The target is a predicted nucleotidyltransferase from Clostridia.

Target sequence: MKEDILQKLKYFIKEIDQEYKIKLAYLFGSFARGEENDQSDSDIAICFMEEYSSFDDVMIRGDLIERGKETLKRKVDILNLDKAPISLKYIVVQQGIILKDNNERATFESLVLREYFDFAYYAEKYNAAILESIKNDEYFGGNNG

Starting binder: QGLIEALRAQYEEQRAEYLAGFAEFVEENGGEVPAKPLRELKAVLAQLKSYYEMLISEIEAQQ

Predicted complex (target, then binder):
Amino acid sequence: MKEDILQKLKYFIKEIDQEYKIKLAYLFGSFARGEENDQSDSDIAICFMEEYSSFDDVMIRGDLIERGKETLKRKVDILNLDKAPISLKYIVVQQGIILKDNNERATFESLVLREYFDFAYYAEKYNAAILESIKNDEYFGGNNG
Amino acid sequence: QGLIEALRAQYEEQRAEYLAGFAEFVEENGGEVPAKPLRELKAVLAQLKSYYEMLISEIEAQQ
């Protein structure tokens, strides 16, 4: 049952919270989108209370992946939301099902969405100007066909 | 598109950050590369690549 899996995930997060102090946690990816199959991982995004180095992030995620596999009897992937670039934060916010909530969640999600759309707008604005130049043969030379 | 190019650049920047953190660890560990930290680094880099490929694929599907 999907409700049983969700309860197991919330229990897993509660156990981790005793050691790593979790601010927010989300289920995302194929499982959150309802696209899971027998081979699908449980993608879990975690925002920690403490700040960790990139190396500590790697080692903590490895530990949690092993513990999650034991608890959930299925492969898990862990994303450190605090270290994630804005594009990955956007995936989590857009797709995610909350596993552990926090009173700052609405503010966090609003900032992520604003920052991501700013990022996407400037990336597309720059490239749109280049694409128009290509269509008019201004940037790469003429069309002599 | 320009967004896809920006996402690839963001992926490469994040990848470089993880590699730099690992290189710092190796230097602090006397230049030795322990098996477990290397394995975990490879797993994290694989996850990172997979997430960016998914994001780019979703953008391409909208076009």
């Amino acid at each position: 049952m999907k409700e049983d899996i969700l309860q197991k995930l919330k229990y897993f997060i509660k156990e981790i919270d005793q050691e790593y102090k979790i601010k927010l946690a989300y289920l995302f990816g194929s499982f959150a989108r309802g696209e899971e199959n027998d081979q699908s991982d449980s993608d879990i995004a975690i925002c920690f209370m403490e700040e960790y180095s990139s190396f500590d992030d790697v080692m903590i995620r490895g530990d949690l992946i092993e513990r999650g596999k034991e608890t959930l009897k299925r492969k898990v992937d862990i994303l450190n939301l605090d270290k994630a670039p804005i594009s990955l934060k956007y995936i989590v916010v857009q797709q995610g099902i909350i596993l552990k909530d926090n009173n700052e969640r609405a503010t966090f999600e609003s900032l992520v969405l604003r920052e991501y759309f700013d990022f996407a707008y400037y990336a597309e604005k720059y490239n749109a100007a280049i694409l128009e130049s290509i269509k008019n043969d201004e940037y790469f030379g003429g069309n002599n066909g | 598109q320009g967004l896809i190019e920006a996402l690839r650049a963001q992926y490469e920047e994040q990848r470089a950050e993880y590699l730099a953190g690992f290189a710092e660890f190796v230097e602090e560990n006397g230049g030795e590369v322990p098996a477990k930290p290397l394995r975990e680094l490879k797993a994290v880099l694989a996850q990172l690549k997979s997430y960016y490929e998914m994001l780019i694929s979703e953008i391409e599907a909208q076009q």

All structures here are predictions, and every binding outcome is computed from them rather than measured.

## Round 1

Gly2Glu/Leu7Tyr/Pro37Ile makes predicted binding far weaker. In the starting binder, Leu7 rests on target Phe119, Pro37 lies against target Phe55 and Met59, and Gly2 only grazes the surface. The variant cannot be placed reliably, so its contacts are unknown and no single substitution can be blamed. The start remains the working design.

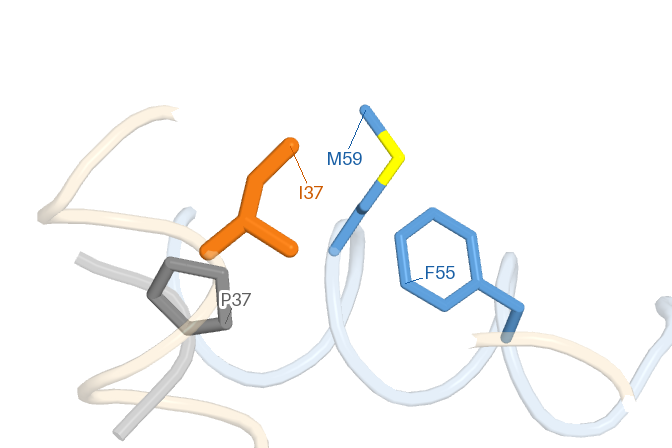
Binder Pro37Ile beside target Phe55 and Met59, with the old side chain gray, the new one orange and target residues blue. The close-ups each come from a single predicted structure, whose polar contacts are dashed; the text goes by what most predictions agree on, which may be fewer bonds.

## Round 2

With Tyr52Met, predicted binding is stronger. On the binder's second helix, tyrosine touches target Pro85 and Leu88, whereas methionine keeps only Leu88. Binder Leu48 now meets target Pro85, and binder Phe22 reaches target Phe55. The slimmer, flexible side chain may let its neighbours settle closer. Met52 enters the working design.

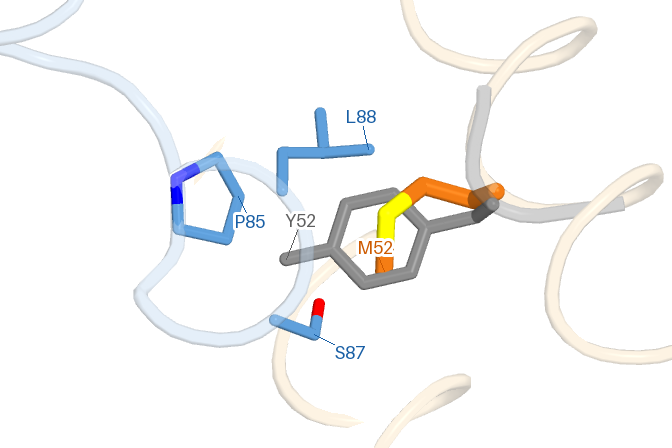
Binder Tyr52Met with target Pro85, Ser87 and Leu88.

## Round 3

Gln10Met/Glu17His/Gln47Lys gives much weaker predicted binding and is dropped. The original residues all form hydrogen bonds: binder Gln10 to target Ser87, Glu17 to target Ser54, and Gln47 to target Arg61, Asp77 and the Ile78 backbone. No dependable complex emerges, but methionine is a poor hydrogen-bonding partner, and lysine could be repelled by Arg61.

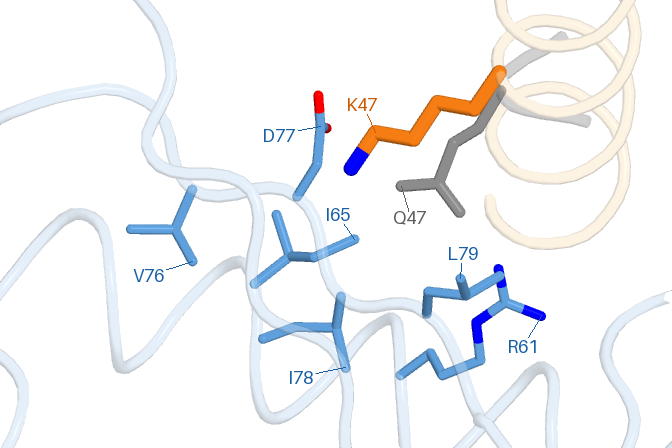
Binder Gln47Lys, overlaid on the working design's pose, near target Arg61, Asp77 and Ile78.

## Round 4

For Gln10Met/Tyr51Leu, predicted binding is far weaker. Binder Tyr51 lies against target Phe28 and Leu88 while hydrogen bonding to target Asp43. Leucine has neither the ring nor the hydroxyl, and binder Met10 lacks the amide that engages target Ser87. Either loss could matter, though the variant's placement is too uncertain to tell.

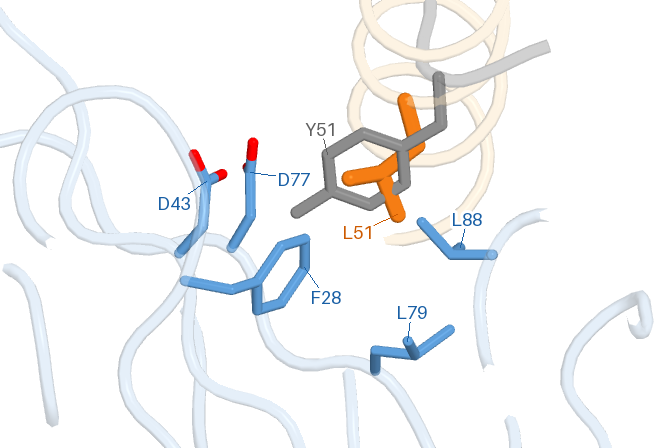
Binder Tyr51Leu among target Phe28, Asp43 and Leu88.

## Round 5

Leu7Ile/Glu40Lys/Met52Ile weakens predicted binding. Binder Lys40 removes a like-charge pairing with target Glu66 and touches target Asp63, while binder Ile7 adds target Ser87. The salt bridge to Glu66 passes from binder Lys36 to Arg39. However, binder Ile52 gives up target Leu88, and binder Pro37 leaves target Phe55. The lost packing may outweigh the better charge match, and the working design stands.

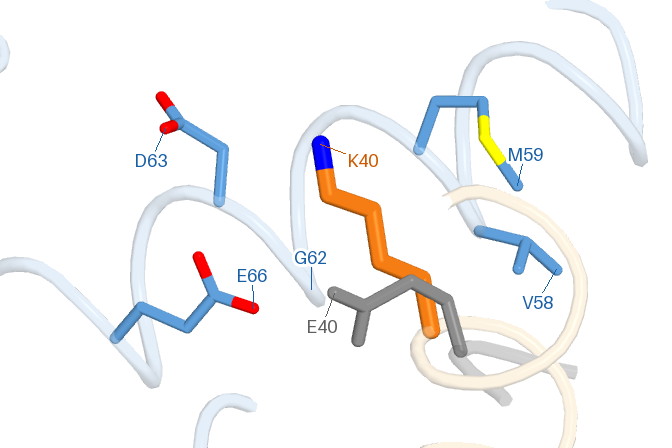
Binder Glu40Lys near target Met59, Gly62, Asp63 and Glu66.

## Round 6

Leu7Ala/Leu55Val makes predicted binding much stronger. Binder Ala7 mostly withdraws from target Phe119, while Val55 keeps leucine's contacts with target Ser87, Leu88 and Ile91. Binder Gln1, Met52 and Met54 pick up target Glu124, Pro85 and Ile91, respectively, although binder Gln14 and Glu17 lose hydrogen bonds and Leu48 leaves Pro85. Smaller side chains may let both helices seat better, but their separate effects are unknown. Both substitutions are carried forward.

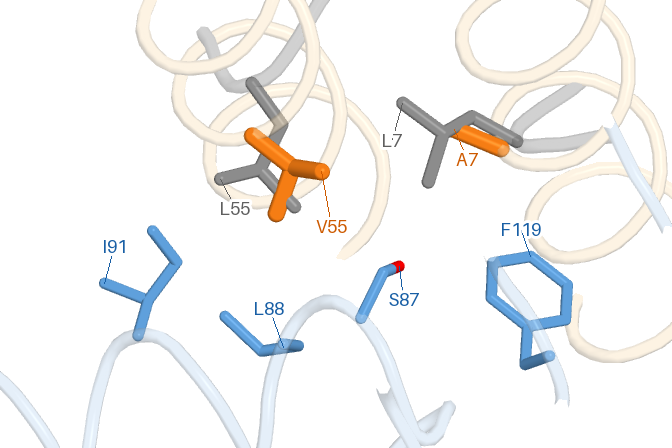
Binder Leu55Val and Leu7Ala with target Ser87, Leu88, Ile91 and Phe119.

## Round 7

After Phe25Leu/Glu40Leu/Val44Gln, predicted binding is far weaker. Each position keeps its partners, and binder Leu40 even adds target Val58. Elsewhere, binder Tyr18 loses target Ser54 and its hydrogen bond to target Asp57, and binder Gln1 loses its bond to target Glu124. A longer, polar Gln44 may suit the nonpolar Val58 poorly, but the contacts do not explain so large a drop.

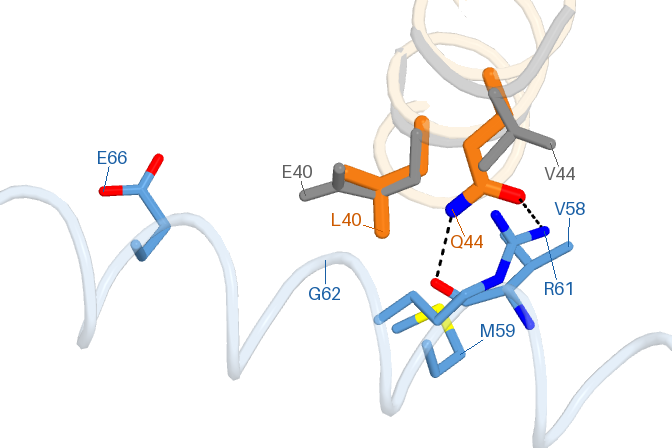
Binder Glu40Leu and Val44Gln facing target Val58, Met59, Arg61 and Gly62.

## Round 8

Glu40Asn leaves predicted binding essentially unchanged. The neutral asparagine stays against target Gly62 and trades target Met59 for Val58. Binder Glu17 regains its hydrogen bond to target Ser54, while binder Gln1 and Lys36 lose contacts. Position 40 appears not to need a negative charge, though the working design keeps glutamate.

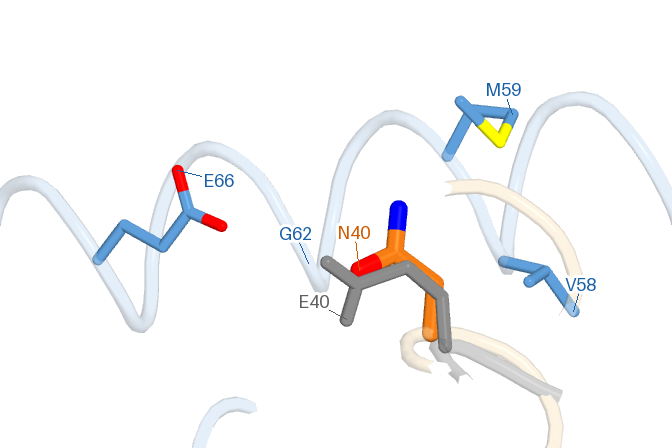
Binder Glu40Asn beside target Val58, Met59 and Gly62.

## Round 9

Gly2His/Leu3Tyr/Glu17Asn yields weaker predicted binding. At the start of the binder's first helix, His2 leans on target Glu124 and Asn127. Binder Tyr3 hydrogen bonds to Glu124 but abandons leucine's contact with target Phe119, and position 17 stays peripheral. Giving up that hydrophobic contact is a plausible cost, despite gains elsewhere.

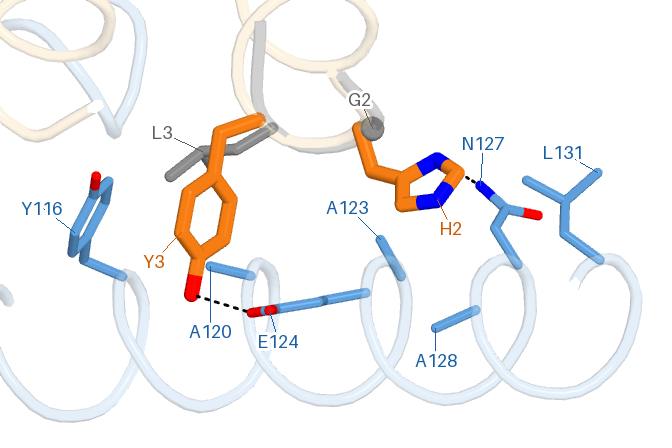
Binder Leu3Tyr and Gly2His near target Ala120, Glu124 and Asn127.

## Round 10

With Gln10Val/Leu41Ile, predicted binding is much weaker. Binder Val10 still touches target Pro85 and Phe119, but cannot reproduce glutamine's hydrogen bonds to the side chain and backbone of target Ser87. Binder Ile41 retains target Val58. The missing polar anchor is the likelier cause, although binder Gln1 and Phe22 also lose contacts.

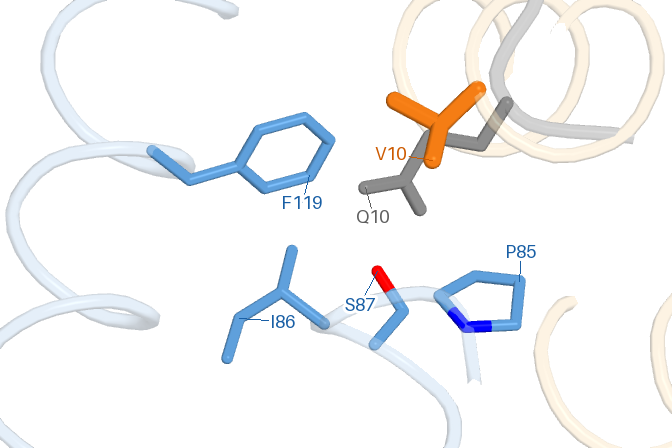
Binder Gln10Val with target Pro85, Ser87 and Phe119.

## Round 11

Phe25Leu/Val44Tyr/Met52Phe sharply weakens predicted binding. In the working design, Phe25 meets target Phe55, Val44 sits against target Val58 and Arg61, and Met52 touches target Pro85. Rings at 44 and 52 might crowd the second helix away from the target, but there is no trustworthy arrangement in which to check this.

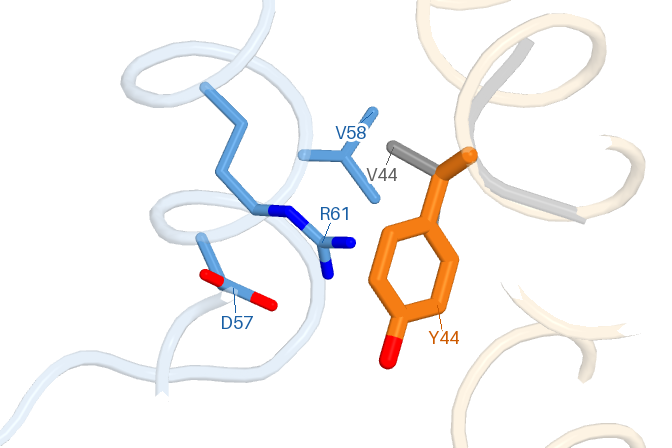
Binder Val44Tyr, superimposed on the working design's pose, beside target Asp57, Val58 and Arg61.

## Round 12

Predicted binding for Gly2Asn/Glu40Leu is far weaker. Locally, both residues gain: binder Asn2 hydrogen bonds to target Glu124 and Asn127, and binder Leu40 adds target Glu66. Among the losses elsewhere, however, is the bond from binder Gln10 to the target Ser87 side chain. That loss, or a nonpolar leucine beside charged Glu66, may contribute.

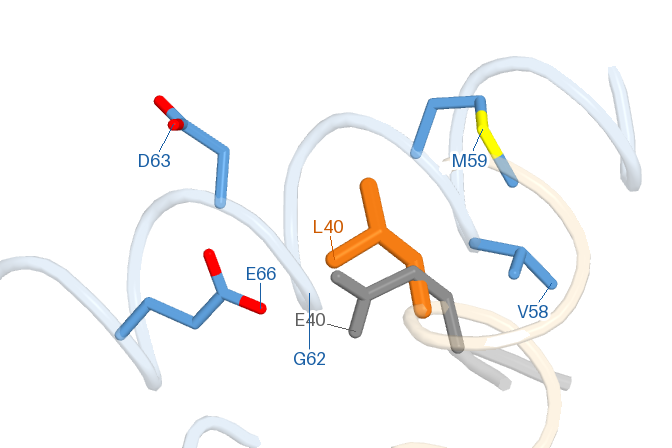
Binder Glu40Leu near target Met59, Gly62 and Glu66.

## Round 13

Gln1Phe/Leu41Tyr leaves predicted binding about the same. Binder Phe1 forfeits the hydrogen bond to target Glu124. Binder Tyr41 keeps target Val58 and extends to target Phe55, while binder Phe22 loses Phe55 and Tyr18 loses target Ser54 and its bond to Asp57. Gains and losses may cancel, and neither substitution is kept.

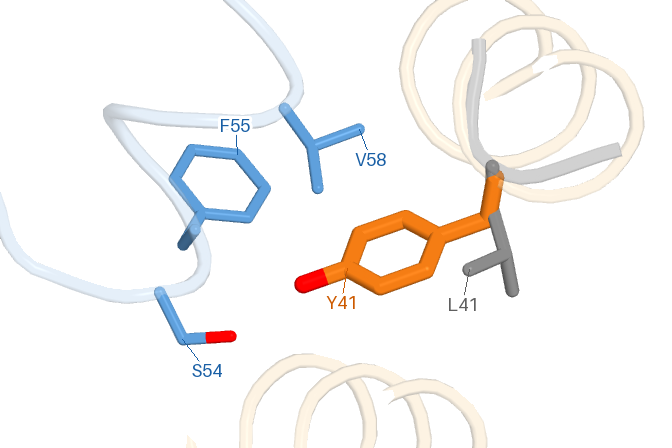
Binder Leu41Tyr with target Ser54, Phe55 and Val58.

## Round 14

With Glu58Ile, predicted binding holds level. Near the end of the binder's second helix, isoleucine preserves the contact with target Ile91 but cannot hydrogen bond to target Gln95. That bond seems dispensable, perhaps because water competes for it. Glu58 stays in the working design.

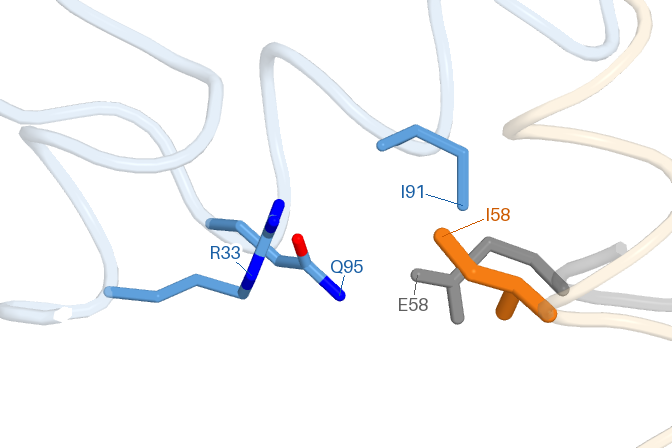
Binder Glu58Ile near target Arg33, Ile91 and Gln95.

## Round 15

Gln14Phe/Tyr51Asn makes predicted binding far weaker. Before the change, binder Gln14 touches target Pro85, and Tyr51 nestles among target Phe28, Leu79 and Leu88 while bonding to Asp43. The variant finds no convincing placement. Asparagine is probably too short to fill the tyrosine's site, although Phe14 may share the blame.

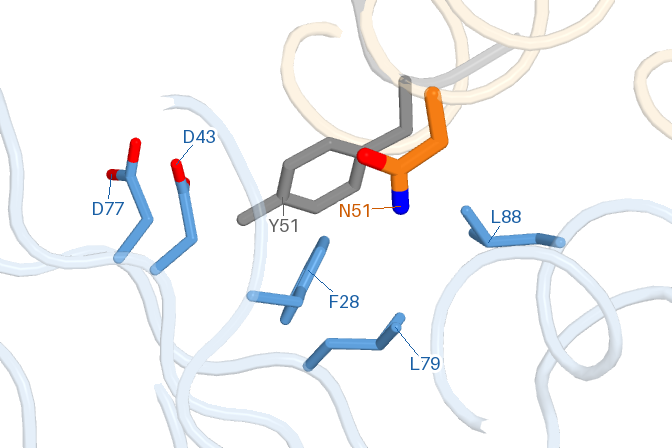
Binder Tyr51Asn, overlaid on the working design's pose, among target Phe28, Asp43, Leu79 and Leu88.

## Round 16

For Gln10Phe/Gly21Tyr, predicted binding is much weaker. Phenylalanine cannot supply the hydrogen bonds from binder Gln10 to target Ser87, and tyrosine adds bulk where binder Gly21 just brushes target Phe55. Either could disrupt the fit, but the modelled complex is too uncertain to show new contacts.

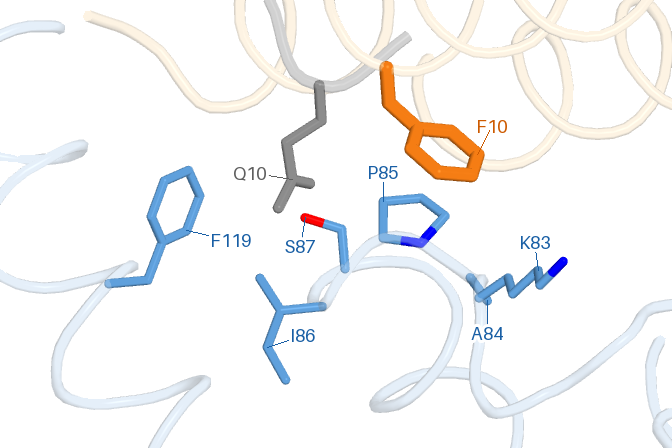
Binder Gln10Phe beside target Pro85, Ile86, Ser87 and Phe119.

## Round 17

Gln1Ser/Ala7Val/Gln10Glu gives stronger predicted binding. Binder Glu10 keeps glutamine's contacts and adds a hydrogen bond to the backbone of target Ile86. A carboxylate plausibly suits this spot, since backbone NH groups at the start of a helix need acceptors. Binder Val7 restores packing against target Phe119, and Met52 regains target Leu88, while binder Ser1 largely releases target Glu124 and Met54 leaves target Ile91. Credit cannot be divided, and all three substitutions join the working design.

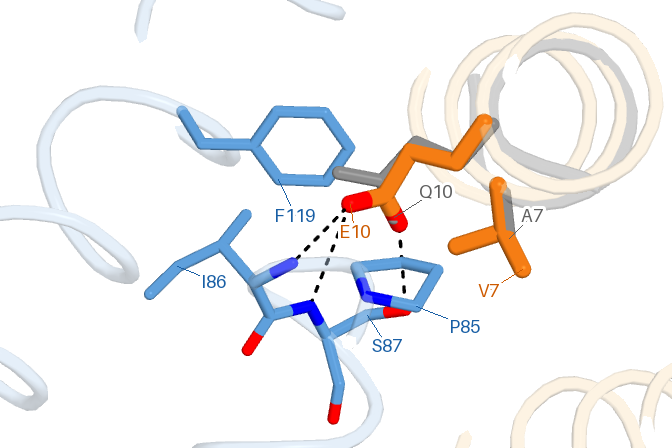
Binder Gln10Glu and Ala7Val with target Pro85, Ile86, Ser87 and Phe119.

## The resulting design

The best design carries Gln1Ser/Leu7Val/Gln10Glu/Tyr52Met/Leu55Val relative to the start. Its predicted binding is far stronger, and its interface is modelled with confidence.

Final binder: SGLIEAVRAEYEEQRAEYLAGFAEFVEENGGEVPAKPLRELKAVLAQLKSYMEMVISEIEAQQ

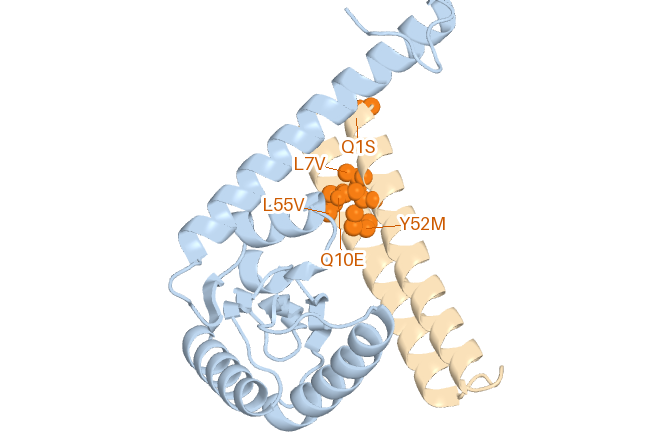
The whole final complex, with the target pale blue, the binder pale orange and side chains that differ from the start as orange spheres.

## What the target wants

The predictions favor a hydrogen-bond acceptor at binder position 10, glutamate in the best design, facing target Ile86 and Ser87. They also favor tyrosine at 51, with its ring against target Phe28, Leu79 and Leu88 and its hydroxyl available to Asp43. Every variant with a nonpolar residue at 10 or without Tyr51 fares far worse, though each carries other substitutions.

Around these anchors, modest hydrophobic side chains are preferred: binder Leu3 and alanine or valine at 7 near target Phe119, and binder Met52 and Val55 by target Leu88. Only Met52 shows its benefit in isolation. Binder Tyr18, Phe22, Phe25, Pro37, Leu41 and Val44 cover the target helix bearing Phe55, Val58 and Met59.

Binder positions 1 and 58 tolerate change, as does 40 with asparagine. On the evidence of combined substitutions, the predictions disfavor leucine at 40, larger residues at 44 and replacing Gly2, even where the new side chain adds contacts.